# Mutating a helical minibinder against adaptin ear-binding coat-associated protein 1

The binder covers a patch of β-strands and adjoining loops on adaptin ear-binding coat-associated protein 1. Aromatic and aliphatic side chains lie there among acidic residues and arginines, and the 70-residue minibinder meets them mainly with its second helix.

Target sequence: MATEGEYESVLCVKPDVNVYRIPPRASNRGVRAADWKLDAPDWTGRMRVTARGKVAYVKLEDKISGELFAQAPVEEYPGIAVETVSDSSRYFVLRIQDDGGRSAFIGIGFGDRGDSFDFNVALQDHFKYVDATYYFSSIKLIFELEADPTVPASRI

Starting binder: PEIEEEIFKLLFLSSEEAFVYYLIQRMKFRRFLRKIKSNPRKLSSRETRKEIRFFRRTLSFLYRKFFRKQ

A model of the two together, with the target as the first chain:
């Protein structure tokens, strides 16, 4: 129920996303997009947000070839995989991971607040759906126990 | 000498910084090669050959730092 693990659905596609290298952190303060070279992104591509079971994937792809630049597995939102920045709603910190488990933080940004809004909503809606599915599974077990209290908990 | 100076700066990147920089440069190089493929006359240009040499040296250095000793 919580894992139709063979299906991957598309939650959001945005044709333009900018990628920024994050400067070395010198303080305990939150990351600020103002510290990035906002007018000179390090890379620009397409963003696809997908879901497979509970996990969402933020994929950054070449606009022409479709080749994957990087992706971020997201297990919760808000969370370390996708963090907001303190000084703007158009920018996020993304934790990318490769197949070997190596991870890194990059900045991403949208030129349009509508695109950043859609990105934020796509992630929020996915994890609200995941939470709702868990809630309904719990309710179903409660109804089964009320109908037959001898039902083993493992039967769900 | 500009290439050697740029590569020298790469020595001071952390492993995480080098990983991100490698990913960026790899994608930029692939886009650059697609542009040359669509206009092959540019391959004879001195500017184009300088860019190819820059990307090859940079990516080779970063690959050795990253992918050979993961």
């Amino acid at each position: 129920m919580a894992t139709e693990g063979e299906y991957e659905s598309v939650l959001c596609v945005k044709p333009d996303v900018n990628v920024y290298r994050i400067p070395p952190r010198a303080s305990n303060r939150g990351v600020r997009a103002a510290d990035w070279k906002l007018d000179a992104p390090d890379w620009t591509g397409r963003m696809r947000v997908t879901a497979r079971g509970k996990v969402a994937y933020v994929k950054l792809e070449d606009k022409i070839s479709g080749e994957l630049f990087a992706q971020a597995p997201v297990e919760e939102y808000p969370g370390i995989a996708v963090e907001t920045v303190s000084d703007s709603s158009r920018y996020f910190v993304l934790r990318i991971q490769d197949d070997g488990g190596r991870s890194a933080f990059i900045g991403i940004g949208f030129g349009d607040r509508g695109d950043s809004f859609d990105f934020n909503v796509a992630l929020q809606d996915h994890f609200k759906y995941v939470d709702a599915t868990y809630y309904f599974s719990s309710i179903k077990l409660i109804f089964e126990l009320e109908a037959d209290p001898t039902v083993p908990a493992s039967r769900i | 000498p500009e290439i050697e100076e740029e590569i020298f700066k790469l020595l001071f990147l952390s492993s995480e910084e080098a990983f991100v920089y490698y990913l960026i440069q790899r994608m930029k190089f692939r886009r650059f090669l697609r542009k040359i493929k669509s206009n092959p006359r540019k391959l004879s240009s001195r500017e184009t050959r300088k860019e190819i040499r820059f990307f090859r040296r940079t990516l080779s250095f970063l690959y050795r730092k990253f992918f050979r000793k993961q």

All structures and statements about binding here come from computation, not from experiments. Each step mutates the binder and is compared with the baseline, the best design up to that point.

## Step 1: Leu23Val and Phe66Asp

With leucine 23 changed to valine and phenylalanine 66 to aspartate, predicted affinity falls. Valine still meets target Phe69, and position 66, in helix 4, still only grazes target Arg102. Nearby, binder Lys28 gains contact with target Trp43 while binder Met27 loses target Asp62. The shorter valine may fill its space less well, but either mutation could be responsible.

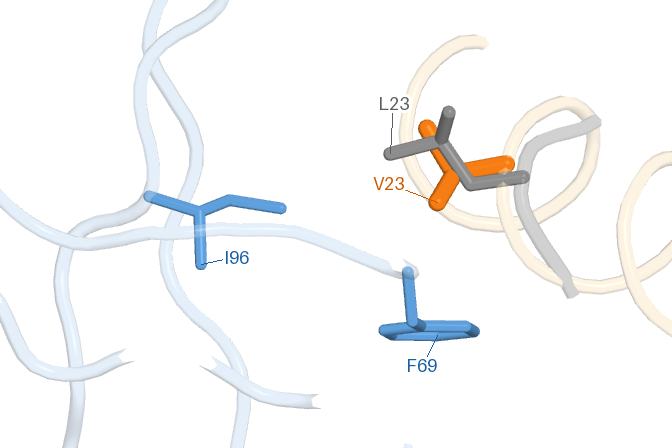
Leu23Val beside target Phe69 and Ile96, with the old side chain gray, the new one orange and target residues blue. Dashes in these pictures mark polar contacts in a single prediction; the description keeps to bonds found in a majority of the models.

## Step 2: Glu17Trp

Mutating glutamate 17 to tryptophan is expected to hurt. The glutamate only brushes target Pro24, whereas the indole lies against target Arg21 and Asp42. Binder Ile24 loses its own contact with that arginine, so the large ring may be displacing a useful interaction.

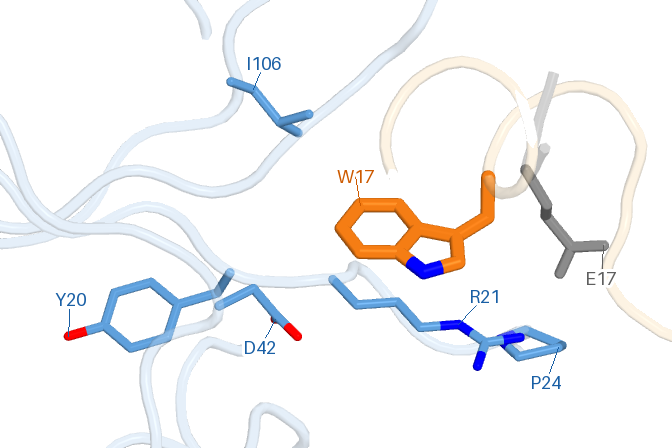
Glu17Trp with target Arg21, Pro24 and Asp42.

## Step 3: Ser15Thr and Arg26Phe

The design carrying serine 15 to threonine and arginine 26 to phenylalanine is expected to be a much weaker binder, and it cannot be placed reliably on the target. In the baseline, Ser15 hydrogen-bonds to target Arg102 and Arg26 skims target Phe69. Threonine keeps a hydroxyl but adds branching, while phenylalanine replaces a flexible charge with a rigid ring. Their effects cannot be separated.

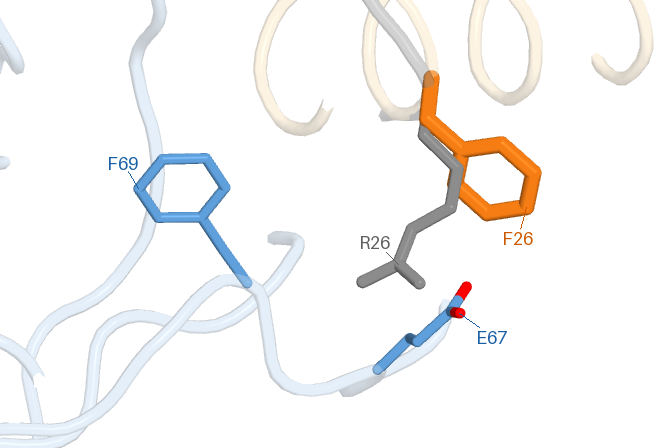
Arg26Phe laid onto the baseline pose, near target Glu67 and Phe69.

## Step 4: Val20Phe and Arg30Lys

Predicted affinity falls sharply when valine 20 goes to phenylalanine and arginine 30 to lysine. No dependable binding mode emerges. Val20 normally rests on target Ile106, and Arg30 forms a salt bridge with target Glu67. Lysine preserves the charge, so crowding by the new ring is the likelier explanation, though it is not tested alone.

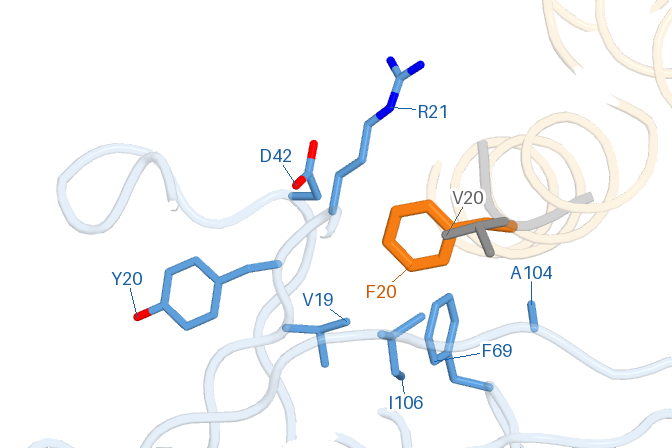
Val20Phe among target Arg21, Phe69, Ala104 and Ile106.

## Step 5: Lys9Glu

Lysine 9 to glutamate leaves predicted affinity about the same. This helix 1 position has no lasting contact with the target in either form, which probably explains why reversing its charge matters so little. The baseline keeps lysine.

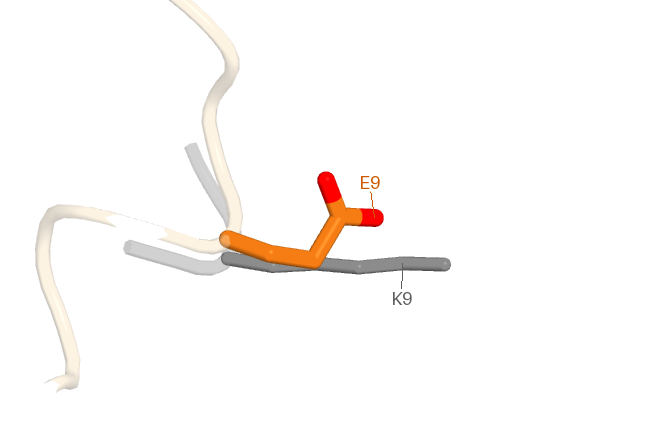
Lys9Glu, with no target residue close enough to draw.

## Step 6: Glu16Phe

Changing glutamate 16 to phenylalanine is predicted to destabilize the complex severely, leaving the binder's position uncertain. The glutamate lies against target Ala104 and hydrogen-bonds to the backbone of target Phe105. A phenyl ring cannot supply that bond and may also be too bulky beside the strand.

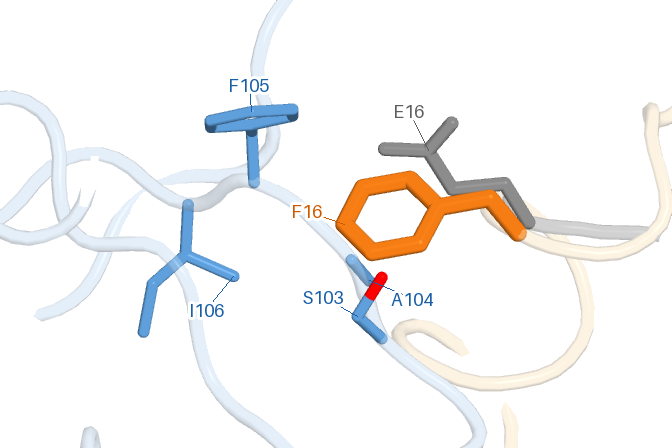
Glu16Phe laid onto the baseline pose, beside target Ala104 and Phe105.

## Step 7: Arg26Ser

Arginine 26 to serine is expected to give a weaker binder. The arginine's light touch on target Phe69 disappears, and the binder shifts on the target. So marginal a contact does not readily explain the loss, although the shift suggests that Arg26 helps position the helix.

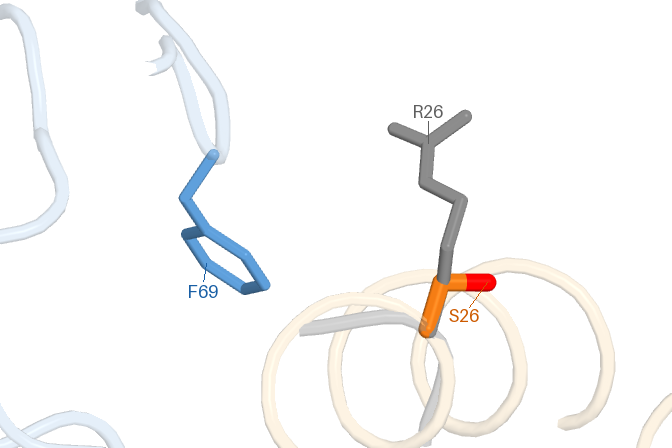
Arg26Ser near target Phe69.

## Step 8: Glu16Met and Phe66Lys

Together, glutamate 16 to methionine and phenylalanine 66 to lysine are expected to hurt badly, and the model finds no convincing placement. Methionine lacks the carboxylate that bonds to the backbone of target Phe105. Lysine introduces a positive charge where the old ring grazes target Arg102, so repulsion may add to the damage.

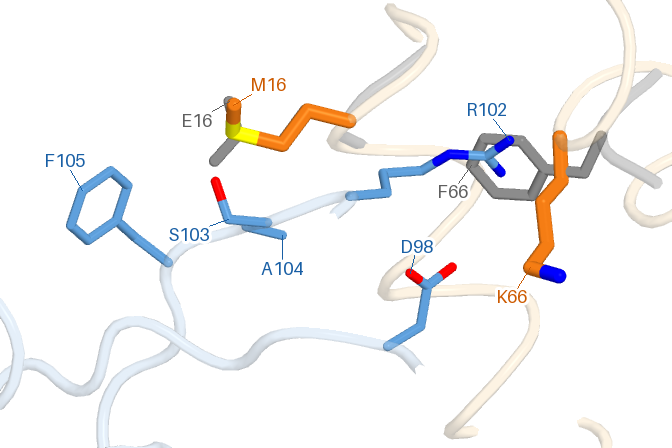
Glu16Met and Phe66Lys with target Asp98, Arg102, Ala104 and Phe105.

## Step 9: Leu23Tyr

Predicted affinity drops steeply with leucine 23 to tyrosine, and the docking becomes unreliable. Leucine makes a nonpolar contact with target Phe69, where tyrosine's ring and hydroxyl may not fit. The smaller valine also fares poorly in step 1, albeit with a second mutation, consistent with a site that suits leucine's size and shape.

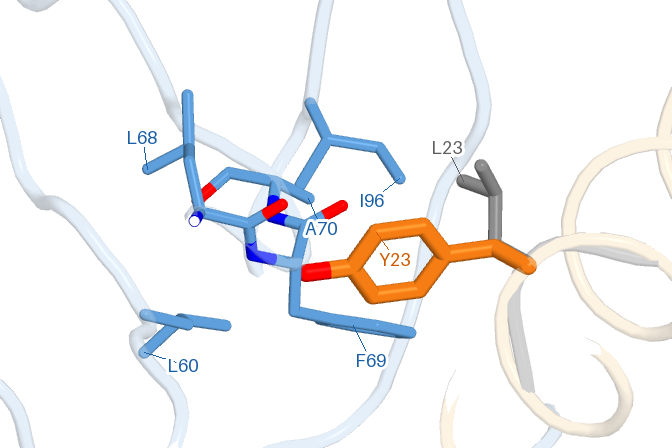
Leu23Tyr laid onto the baseline pose, near target Leu60, Phe69 and Ile96.

## Step 10: Glu16Asn and Arg30Lys

Combining glutamate 16 to asparagine with arginine 30 to lysine is predicted to destabilize the complex. Asparagine still touches target Ala104 but makes no hydrogen bond to the Phe105 backbone, perhaps because it is too short. Binder Arg31 also stops leaning on target Trp43. Lysine retains both the contact and the salt bridge with target Glu67, making position 16 the more plausible cause.

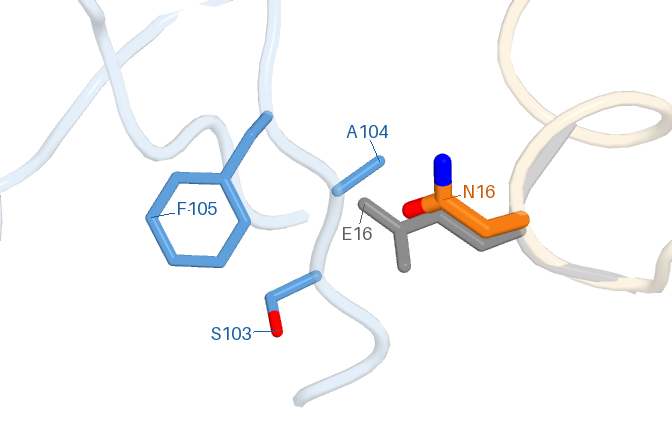
Glu16Asn beside target Ser103, Ala104 and Phe105.

## Step 11: Arg34Ile

Arginine 34 to isoleucine is expected neither to help nor to hurt appreciably. The salt bridge with target Asp62 goes, and the contact with target Ser65 fades to a graze. Binder Arg31 also pairs with that aspartate, which may make a second bridge dispensable. The baseline keeps arginine.

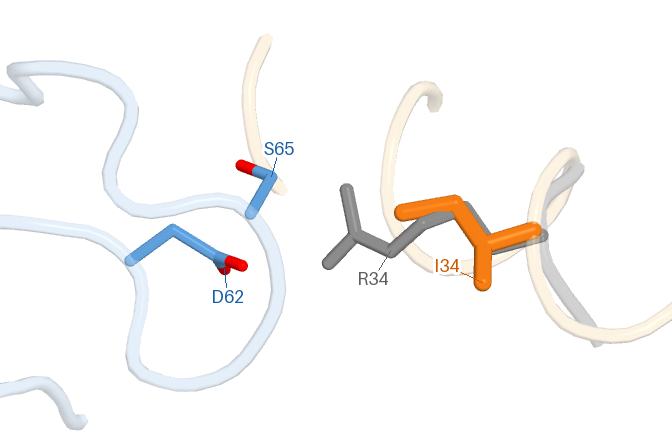
Arg34Ile near target Asp62 and Ser65.

## Step 12: Phe19Leu and Lys28Ile

Phenylalanine 19 to leucine, paired with lysine 28 to isoleucine, is expected to make a far weaker binder, with no trustworthy model of the complex. The baseline's Phe19 spreads across target Asp98, Arg102, Ser103 and Ala104, while Lys28 hydrogen-bonds to the backbone of target Asp42. Leucine offers less flat surface and isoleucine has no side-chain donor, so both could contribute.

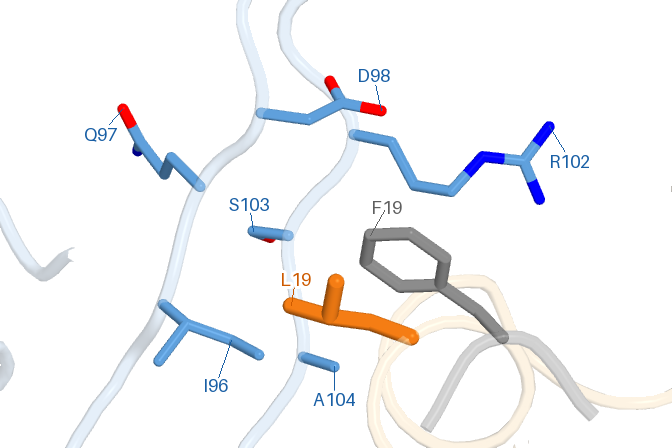
Phe19Leu laid onto the baseline pose, among target Ile96, Asp98, Arg102 and Ala104.

## Step 13: Glu16Met

On its own, glutamate 16 to methionine lowers predicted affinity. As with asparagine, contact with target Ala104 survives, but the bond to the Phe105 backbone is lost, as is the packing of binder Arg31 against target Trp43. Every replacement tried here removes the carboxylate and fares worse, pointing to that hydrogen bond as important. The decline is milder than in step 8, so Lys66 appears to do additional harm there.

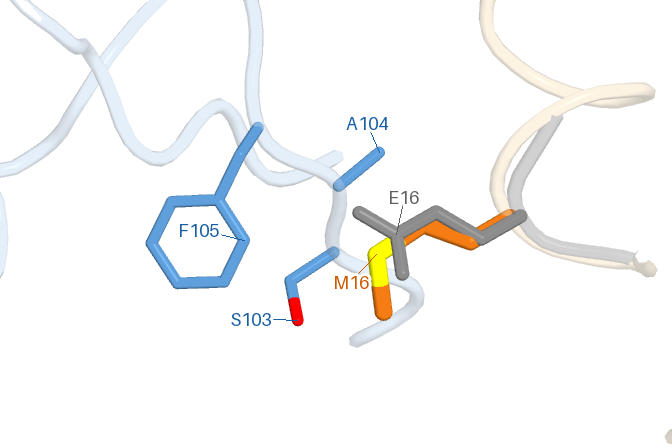
Glu16Met beside target Ser103, Ala104 and Phe105.

## Step 14: Ile24Met and Gln70Asp

Introducing isoleucine 24 to methionine and glutamine 70 to aspartate is expected to hurt. Methionine meets the same target residues as isoleucine, namely Arg21, Asp42 and Phe69, and the terminal position 70 has no persistent contact either way. The contacts do not explain this result.

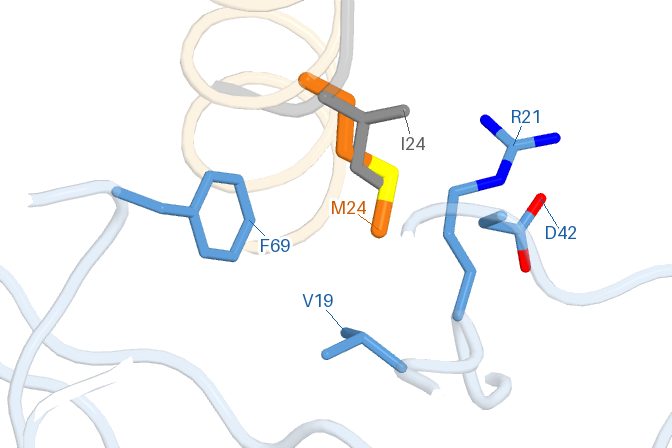
Ile24Met among target Arg21, Asp42 and Phe69.

## Step 15: Met27Ser

With methionine 27 mutated to serine, predicted affinity rises. Methionine reaches across target Trp43, Asp62, Glu67 and Phe69. Serine keeps the Phe69 contact and forms a hydrogen bond to Trp43, while binder Arg34 gains contact with target Ile64. A small hydroxyl may suit this partly acidic spot better than a long nonpolar chain, and may let the helix settle more comfortably. This design becomes the baseline.

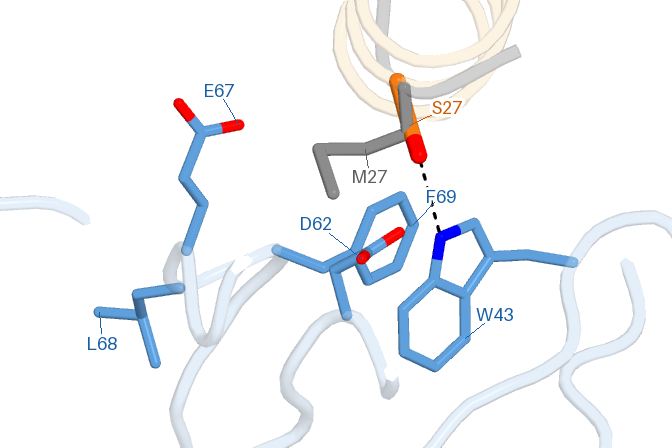
Met27Ser with target Trp43, Asp62, Glu67 and Phe69.

## Step 16: Ser27Phe and Arg31Leu

Taking serine 27 to phenylalanine and arginine 31 to leucine is predicted to destabilize the complex greatly. The ring touches target Trp43, Asp62 and Phe69 but gives up serine's hydrogen bond. Leucine makes no stable contact, forfeiting arginine's packing against target Trp43, its hydrogen bond to the Thr44 backbone and its salt bridge with Asp62. Binder Arg30 picks up contact with target Glu67, evidently without compensating. The lost polar network is a likely cause, though neither mutation is isolated.

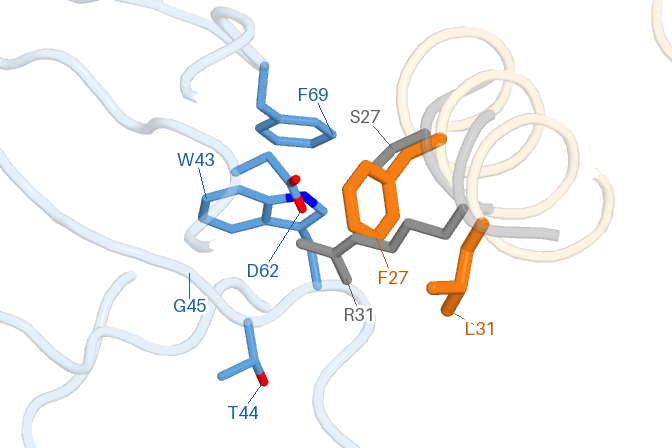
Ser27Phe and Arg31Leu with target Trp43, Thr44, Asp62 and Phe69.

## Step 17: Gln25Arg and Phe67Asn

Glutamine 25 to arginine plus phenylalanine 67 to asparagine is expected to produce a stronger binder. Position 25 has no sustained target contact before or after. Binder Phe67 rests against target Arg102, which asparagine only brushes, and binder Phe66 now takes up that contact. Binder Val20 also reaches target Arg21. A small rearrangement may underlie the gain, but neither mutation can be credited alone. Both enter the baseline.

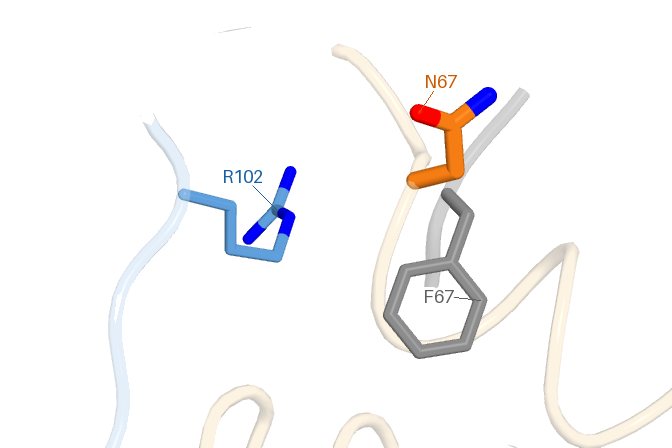
Phe67Asn beside target Arg102.

## The resulting design

The best design carries glutamine 25 to arginine, methionine 27 to serine and phenylalanine 67 to asparagine. It is expected to be a much stronger binder than the starting design, and its interface is modelled with confidence.

Final binder: PEIEEEIFKLLFLSSEEAFVYYLIRRSKFRRFLRKIKSNPRKLSSRETRKEIRFFRRTLSFLYRKFNRKQ

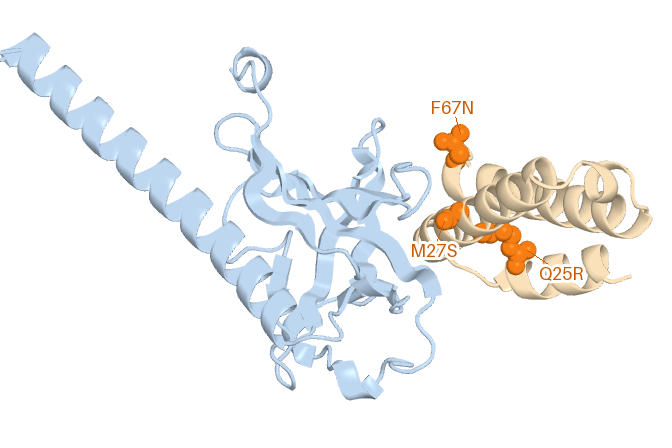
The final complex, with the target pale blue, the binder pale orange and side chains that differ from the start as orange spheres.

## What this target wants from a binder

The predictions favor a helix with a closely fitted nonpolar middle and polar anchors on either side. Binder Phe19 covers the target surface around Ile96, Asp98 and Arg102 to Ala104. Binder Val20, Leu23 and Ile24 provide medium-sized aliphatic contacts across target Arg21, Phe69 and Ile106. Support for positions 19, 20 and 24 comes only from paired mutations.

At one end, the models prefer glutamate at binder position 16, bonding to the target Phe105 backbone. Beside it, binder Ser15 and Phe66 engage target Arg102. At the other end, they prefer a small hydroxyl at position 27 for target Trp43, and retain Arg31 to link target Trp43, Thr44 and Asp62. Binder positions 9 and 34 tolerate the substitutions tried.

The predictions argue against large rings at binder positions 16, 17 and 23, and probably 20, against shortening Arg26 to serine, and against lysine at position 66 near target Arg102. Here they tend to favor a good fit and well-placed hydrogen bonds over added bulk.